# Mutating a helical minibinder against a CheY-like receiver domain

An exposed methionine sits in the middle of this binding site, on a helix that also carries a tyrosine and several acidic side chains. The target is a putative response regulator receiver (CheY-like protein) from Pseudomonadota, possibly a single domain of it, and the binder is a 75-residue minibinder that meets it with two helices. All structures and changes in binding described here come from computation, not experiment.

Target sequence: MKDGELGNLALLVVEDEYLLAMELGSYLADAGAHVVGPVATIEDALALIETEPRIDGAILDANLQGDMVFPVADKLSERNVPFLFTTGYDASIIPSRFKNIGCIGKPTSMSKLCQEISRIVARKRLDTRP

Starting binder sequence: MTASERRRARAEIMREAWAEFKEHRRILRDLEERAESADPEEREEILIEIEELKREMEETWRDTMRQAREVDRAQ

In silico complex, binder last:
Amino acid sequence: MKDGELGNLALLVVEDEYLLAMELGSYLADAGAHVVGPVATIEDALALIETEPRIDGAILDANLQGDMVFPVADKLSERNVPFLFTTGYDASIIPSRFKNIGCIGKPTSMSKLCQEISRIVARKRLDTRP
Amino acid sequence: MTASERRRARAEIMREAWAEFKEHRRILRDLEERAESADPEEREEILIEIEELKREMEETWRDTMRQAREVDRAQ
């Protein structure tokens, strides 16, 4: 398993638990990514999306202390930005409009998260989402 | 006050925060490893140190987020 080179990718991280946010952010940065965030709230995430000139992909915690991340996911969809969800529990809370979006267990899978975000960014260039 | 200046300032805040987090994470791992091999009395003392370090890390993160929000709001 290779920790992929994420050089020059701008990756948004939305995560409200501090150890997890910092672990993921530092992991992606060490892999070469420009990390947008991490941010802990829907409001802060939407604000960053508005000001960042380029976001190549995003990793979204589906449940931000009871606030669902789905408005952020909708905004990224509008910008044609690929993303995936992370969750600490059952993916059944994810609306059917995101049924084909990957959902991965948190921190035990840092290299897996890195691989998957790299894969979906690459696929987006070839496999356009409507 | 420009979008470019705000992005640069935020990035510097985060770079420093990640460097500090990595150092605290190293210390945390060392404490956890030592606790695994400690006798019950020593283990209890180490677990207290672990809790204190985690509290410090959380406070540092809150300060980082506050600074980042202030930069984001600079207009």

Each round mutates the best binder so far, called the parent, and is compared with it on predicted binding. The starting design is the first parent.

## The Pro38 loop and the edges of the site

Round 1 combines A17I and M65I, and scores below the parent. The binder's Ala17, on helix 1, only grazes target Met22, as its Met65, on helix 2, does target Pro38. The variant cannot be docked with confidence. Isoleucine branches close to the backbone and may fit poorly at either position.

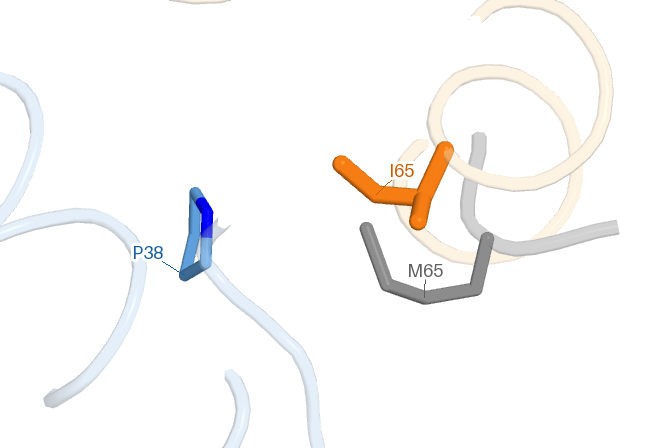
M65I beside target Pro38, with the old side chain gray, the new one orange and target residues blue, as in all the close-ups. The close-ups each come from a single predicted structure, whose polar contacts are dashed; the text goes by what most predictions agree on, which may be fewer bonds.

With R10K and M14I, round 2 scores far below the parent. On helix 1, binder Arg10 rests against target Leu48, while Met14 brushes target Gly37 and Pro38. No reliable pose emerges. Lysine preserves the charge, so a change in side-chain shape at one or both positions is the likelier cause.

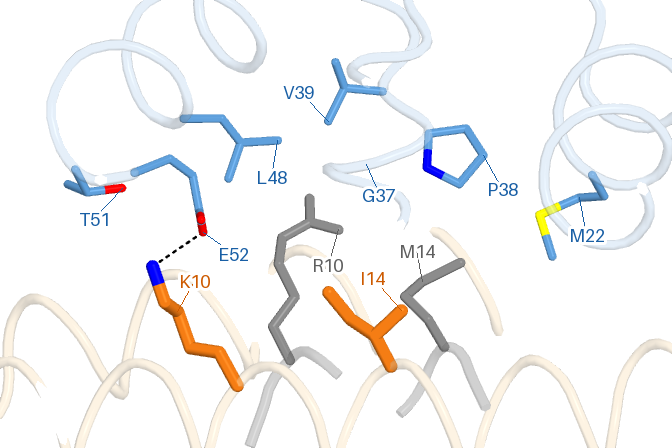
R10K and M14I, with target residues including Met22, Gly37, Pro38 and Leu48.

Round 3 makes K54G and E58I on helix 2, and the result falls below the parent. Binder Glu58 lies against target Tyr18, whereas Lys54 has no lasting contact. The new binding mode is uncertain. Glycine tends to destabilize helices, and isoleucine may pack against the ring less well than glutamate's flexible stem.

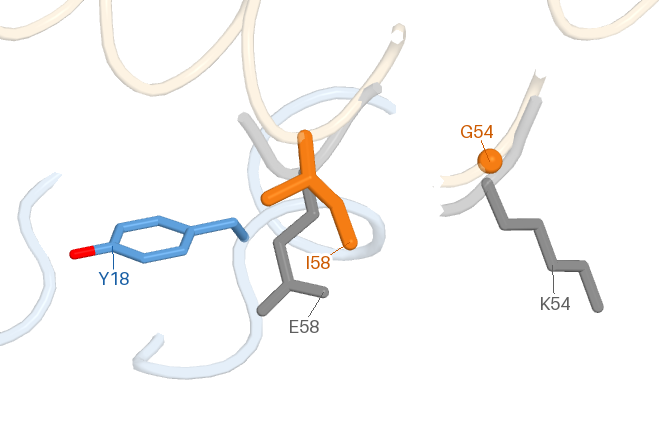
E58I and K54G near target Tyr18.

R7Q, M14V and A17R together score below the parent in round 4. Binder Arg7 lies along target Glu52 and Pro53, a loop at the rim of the site. Glutamine removes its charge, valine shortens position 14, and arginine adds bulk near target Met22. Any of these could matter, and the model offers no dependable pose to distinguish them.

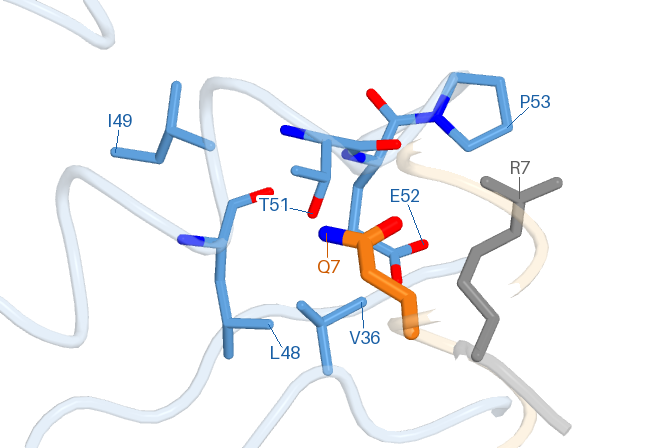
R7Q overlaid on the earlier design's pose, near target Thr51, Glu52 and Pro53.

Round 5, R10Q with M65R, lands far below the parent. The binder gives up the arginine on target Leu48 and gains one beside target Pro38, and its placement becomes doubtful. Burying a charge against that largely nonpolar loop could be costly, although the two mutations cannot be separated.

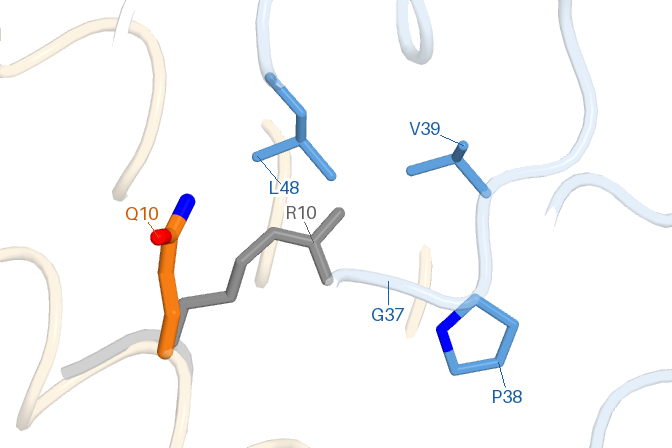
R10Q superimposed on the earlier design's pose, with target Gly37, Pro38, Val39 and Leu48.

## Along the Met22 helix

In round 6, R25Q and K54E score about level with the parent, which is retained. Binder Arg25, on helix 1, packs against target Glu23 and forms a salt bridge with it. Glutamine substitutes a hydrogen bond, while the binder's new Glu54 makes a backbone hydrogen bond with target Tyr18. A neutral polar partner for Glu23 seems acceptable, unless the new bond masks a loss.

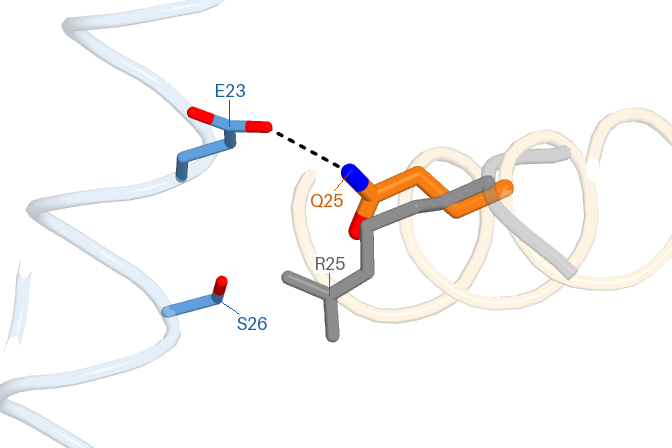
R25Q with target Glu23 and Ser26.

Round 7 pairs R10T with K54F and scores far below the parent. Threonine has much less reach toward target Leu48 than arginine, and phenylalanine puts a hydrophobic ring at a binder position that had no stable contact. With no trustworthy model of the complex, the cause remains open.

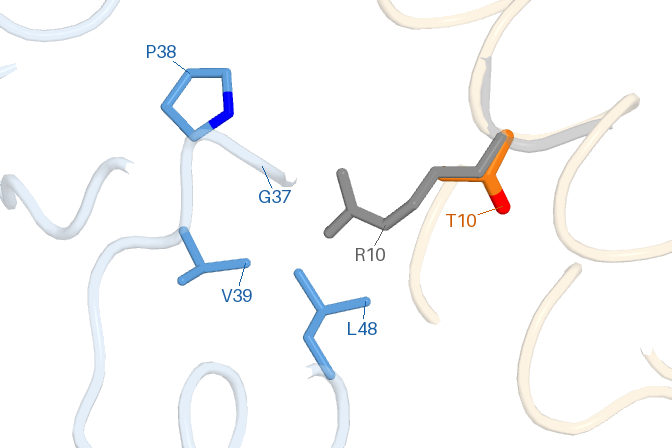
R10T laid over the earlier design's pose, beside target Pro38, Val39 and Leu48.

K22E and E58H, in round 8, also come out far below the parent. Binder Lys22 on helix 1 forms a salt bridge with target Asp30, so glutamate would replace attraction with repulsion. That is a plausible explanation, but histidine also changes the residue against target Tyr18, and the variant finds no convincing pose.

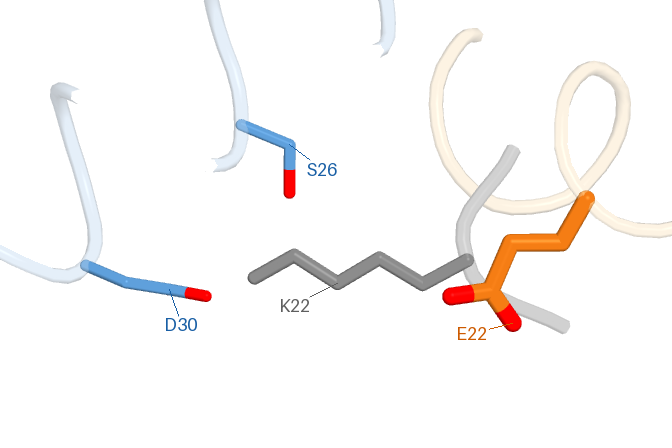
K22E with target Ser26 and Asp30.

Round 9 introduces R7N, R25E and M57A, scoring far below the parent. The first shortens the side chain on target Glu52 and Pro53, and the second sets an acid opposite target Glu23. The third removes most of a helix 2 methionine that covers target Tyr18. The docking is unreliable, and all three may contribute.

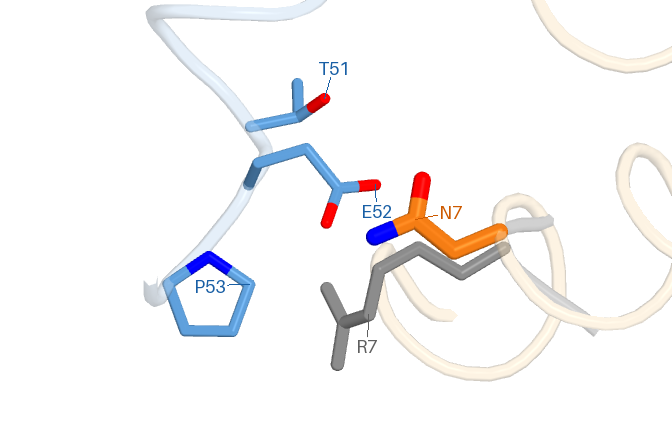
R7N placed on the earlier design's pose, near target Thr51, Glu52 and Pro53.

For R10E with F21I, round 10 gives a score far below the parent's. Binder Phe21 on helix 1 presses against target Met22 and Glu23, and isoleucine lacks its broad, flat face. Glutamate at binder position 10 may also be repelled by nearby target Glu52. Neither idea can be checked, as the pose is unresolved.

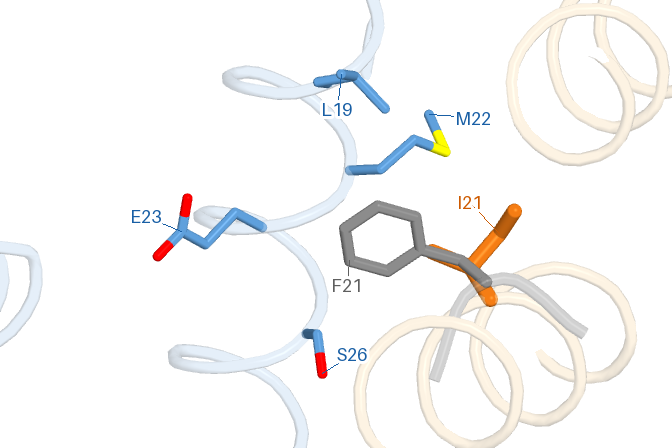
F21I with target Leu19, Met22, Glu23 and Ser26.

Round 11 makes W18F and R25K, scores above the parent and takes its place. On helix 1, binder Phe18 covers the same target residues as the tryptophan did: Met22, Gly25, Ser26, Ala29, Val35 and Pro38. Binder Lys25 keeps the salt bridge to target Glu23, and Lys22 now leans on target Ser26. The smaller ring may seat more easily on this shallow surface, though the contacts change too little to credit either mutation.

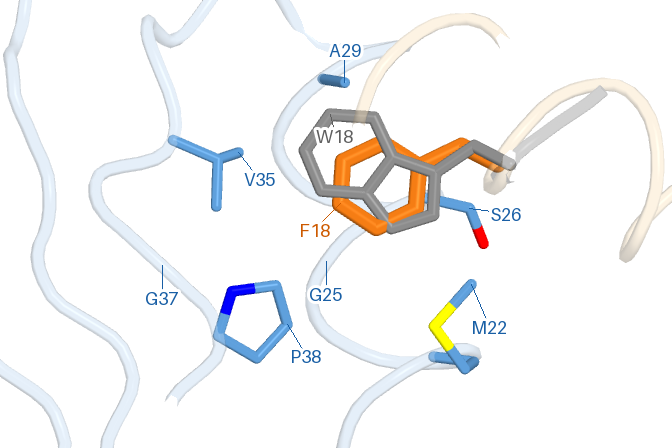
W18F with target residues including Met22, Gly25, Ser26, Ala29 and Pro38.

## Between Tyr18 and the rim

W61F and M65Q leave round 12 roughly even with the parent, and are not kept. Binder Trp61 on helix 2 packs against target Tyr18 and Met22; phenylalanine does so too and also reaches Ala21 and Ala40. Binder Gln65 settles on target Val39. Elsewhere, binder Arg10 trades a hydrogen bond to the target's Gly37 backbone for a salt bridge with Glu52, and Lys22 leaves target Ser26. Gains and losses may cancel.

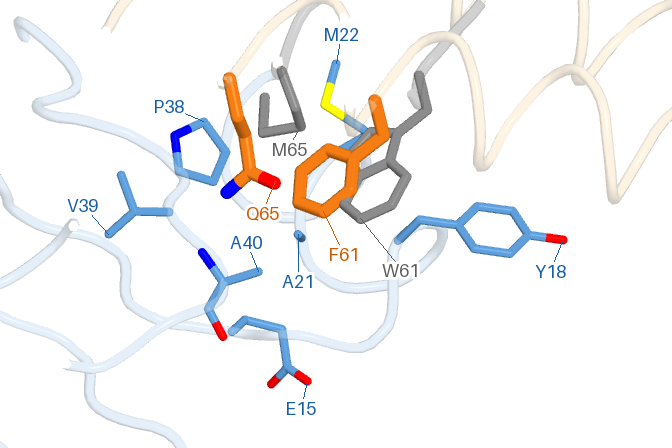
W61F and M65Q among target residues including Tyr18, Ala21, Met22, Val39 and Ala40.

Round 13 couples R10V with W61F and scores below the parent. Binder Val10 has no persistent contact, forfeiting arginine's hold on target Leu48 and the Gly37 backbone. Here binder Phe61 meets only target Tyr18 and Met22, so it apparently adds nothing to offset that loss.

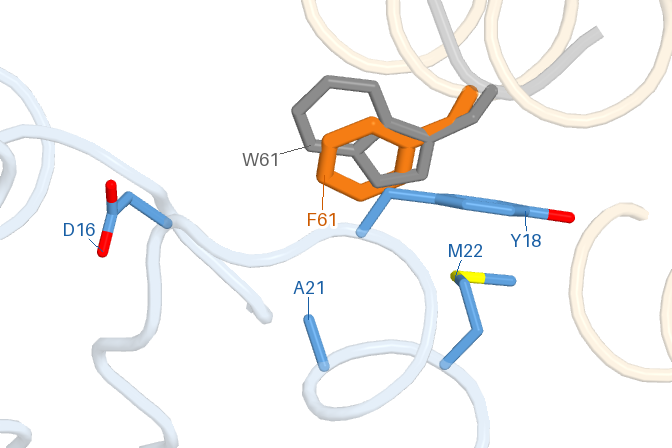
W61F with target Asp16, Tyr18, Ala21 and Met22.

Round 14, with K25H, D63E and M65Q, scores much like the parent and is set aside. Binder His25 only skims target Glu23, giving up the salt bridge, and position 63 stays clear of the target. Binder Gln65 hydrogen-bonds to the backbone of target Pro38, perhaps compensating, while Arg10 loses its bond to target Gly37.

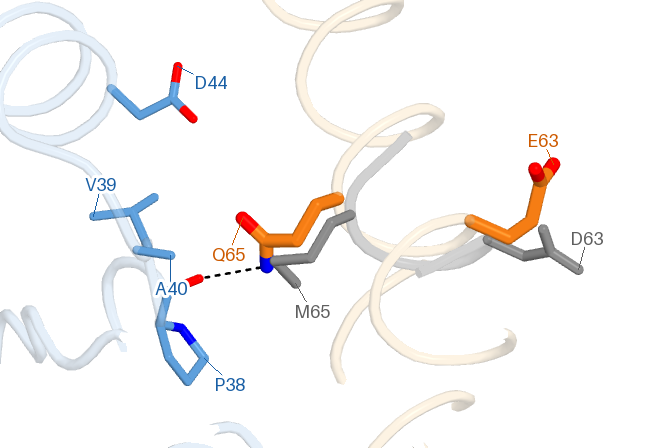
M65Q and D63E, with target Pro38, Val39, Ala40 and Asp44.

R7V and R10S put round 15 far below the parent. The binder's Arg7 and Arg10 hydrogen-bond to the backbones of target Thr51 and Gly37, respectively, and pack against Glu52, Pro53 and Leu48. The variant has no well-defined pose, suggesting that two short side chains cannot hold this end of helix 1 on the target.

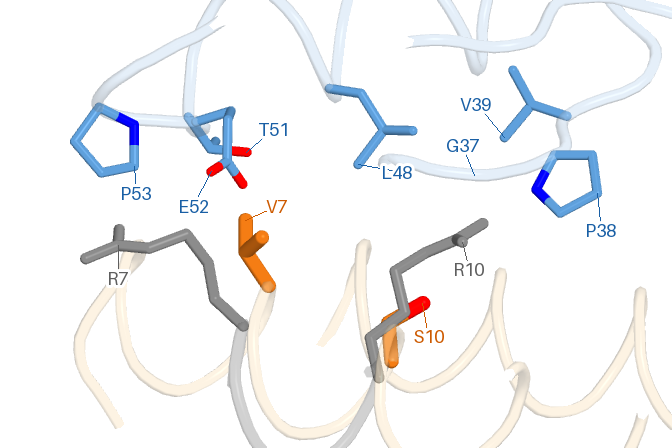
R7V and R10S near target Gly37, Leu48, Thr51, Glu52 and Pro53.

## The Leu48 helix and the Tyr18 pocket

Round 16 brings A3N, K25H and A68I, and scores on a par with the parent, which stays. Binder positions 3 and 68 make no consistent contact before or after, and His25 packs on target Glu23 without a salt bridge. Binder Arg10 moves from target Gly37 and Leu48 to Glu52, Met14 gains target Met22, and Arg69 loses a salt bridge to target Asp44. The bridge to Glu23 again appears dispensable.

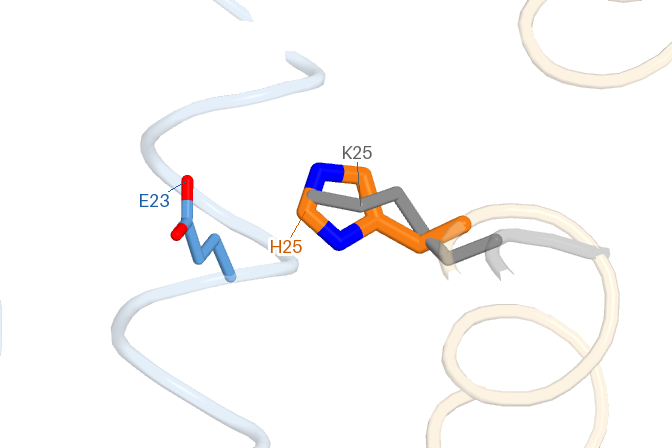
K25H beside target Glu23.

In round 17, A3N with D72L scores above the parent and is carried forward. Neither position previously held a contact. Now binder Asn3 touches target Thr51, and Leu72, near the end of helix 2, packs against target Asp44, Ala47 and Leu48, although Arg10 loses its bond to target Gly37. Because A3N brought no evident gain in round 16, leucine is the likelier contributor: it replaces an acid near Asp44 and covers a nonpolar patch.

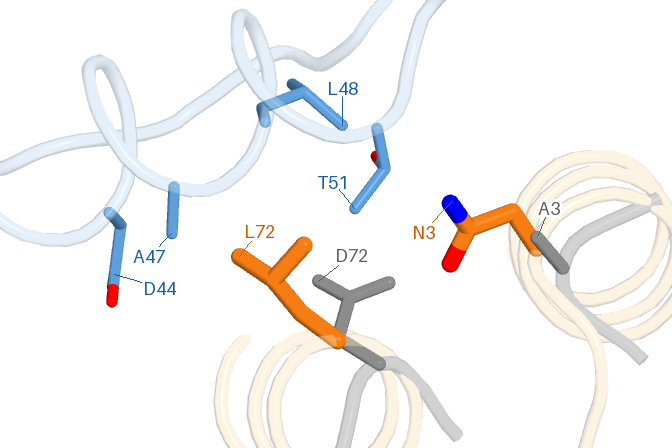
D72L and A3N with target Asp44, Ala47, Leu48 and Thr51.

Round 18 combines R10I, W61F and R73E, scores far above the parent and becomes the new one. Binder Ile10 only grazes target Leu48, abandoning arginine's hydrogen bond to Thr51 and salt bridge to Glu52. Position 73 remains out of contact. Binder Phe61 extends from target Tyr18 and Met22 to Ala21 and Ala40. Binder Met14 now packs on target Gly37, and Lys54 and Arg62 gain backbone hydrogen bonds with target Tyr18 and Asp16, while Lys22 leaves Ser26. The helices may be settling closer, but W61F gave no net gain in rounds 12 and 13, so the credit belongs to the combination.

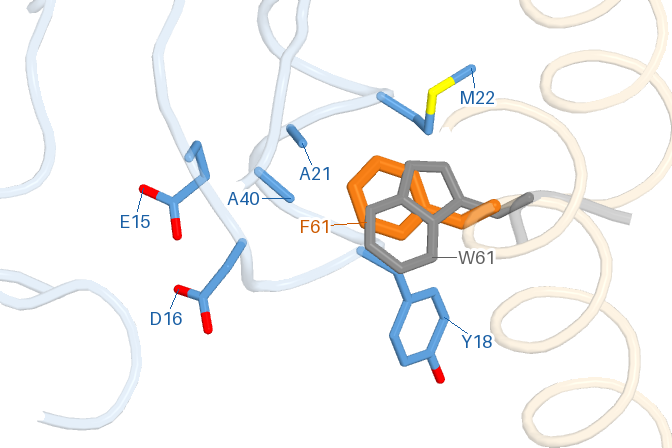
W61F with target residues including Asp16, Tyr18, Ala21, Met22 and Ala40.

K25I, F61M and E73R score far below the parent in round 19. Binder Ile25 loses touch with target Glu23. Binder Met61 keeps target Tyr18 and Met22 and adds Leu19, but loses Ala21 and Ala40. Helix 2 also sheds its backbone hydrogen bonds with the target and the packing of Glu58 on target Tyr18. New salt bridges from binder Arg73 to target Glu43 and Asp44, and extra packing by binder Met14, do not compensate. A rigid ring at position 61 may help seat the helix.

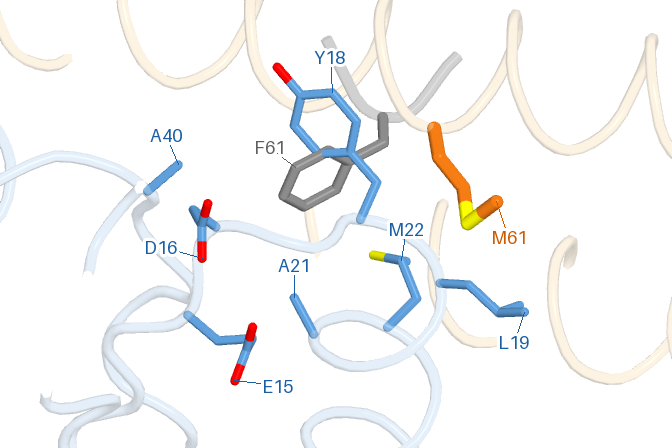
F61M with target residues including Tyr18, Leu19, Ala21, Met22 and Ala40.

## The interface as a whole

The best design is that of round 18, carrying A3N, R10I, W18F, R25K, W61F, D72L and R73E. It scores far above the start in predicted binding, and its interface is modelled with confidence.

Final binder sequence: MTNSERRRAIAEIMREAFAEFKEHKRILRDLEERAESADPEEREEILIEIEELKREMEETFRDTMRQAREVLEAQ

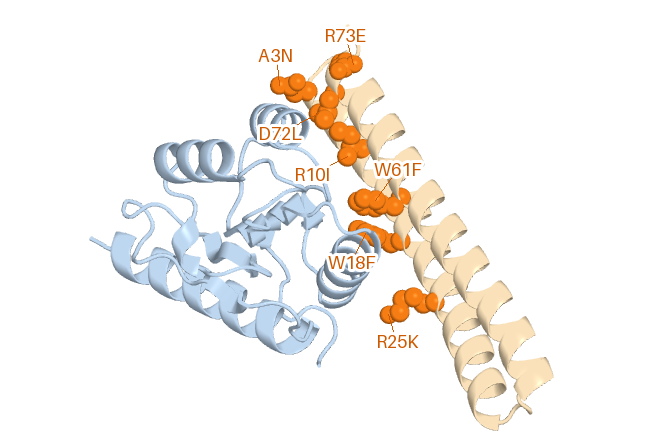
The final complex, with the target pale blue, the binder pale orange and side chains that differ from the start as orange spheres.

Because mutations always came in groups, preferences at single positions are inferences. The predictions favor an aromatic core around target Met22, with phenylalanine at binder positions 18, 21 and 61. Binder Met57 and Glu58 cover target Tyr18, Met65 lies on the loop from target Pro38 to Ala40, and Leu72 extends the nonpolar contact to target Ala47 and Leu48.

At the edges, they favor basic residues facing the target's acids: binder Lys22 at Asp30, Lys25 at Glu23, Arg69 at Asp44, and Arg7 along Glu52 and Pro53. Glutamine or histidine appears tolerable at binder position 25, as does glutamine at 65. Position 10 seems to depend on context, since isoleucine appears in the best design although every other replacement of its arginine accompanied a decline.

The changes to avoid, on these predictions, are acids opposite target Glu23 or Asp30, shorter side chains at binder position 7, loss of the ring at 21 or 61, and disruption of the packing around target Tyr18.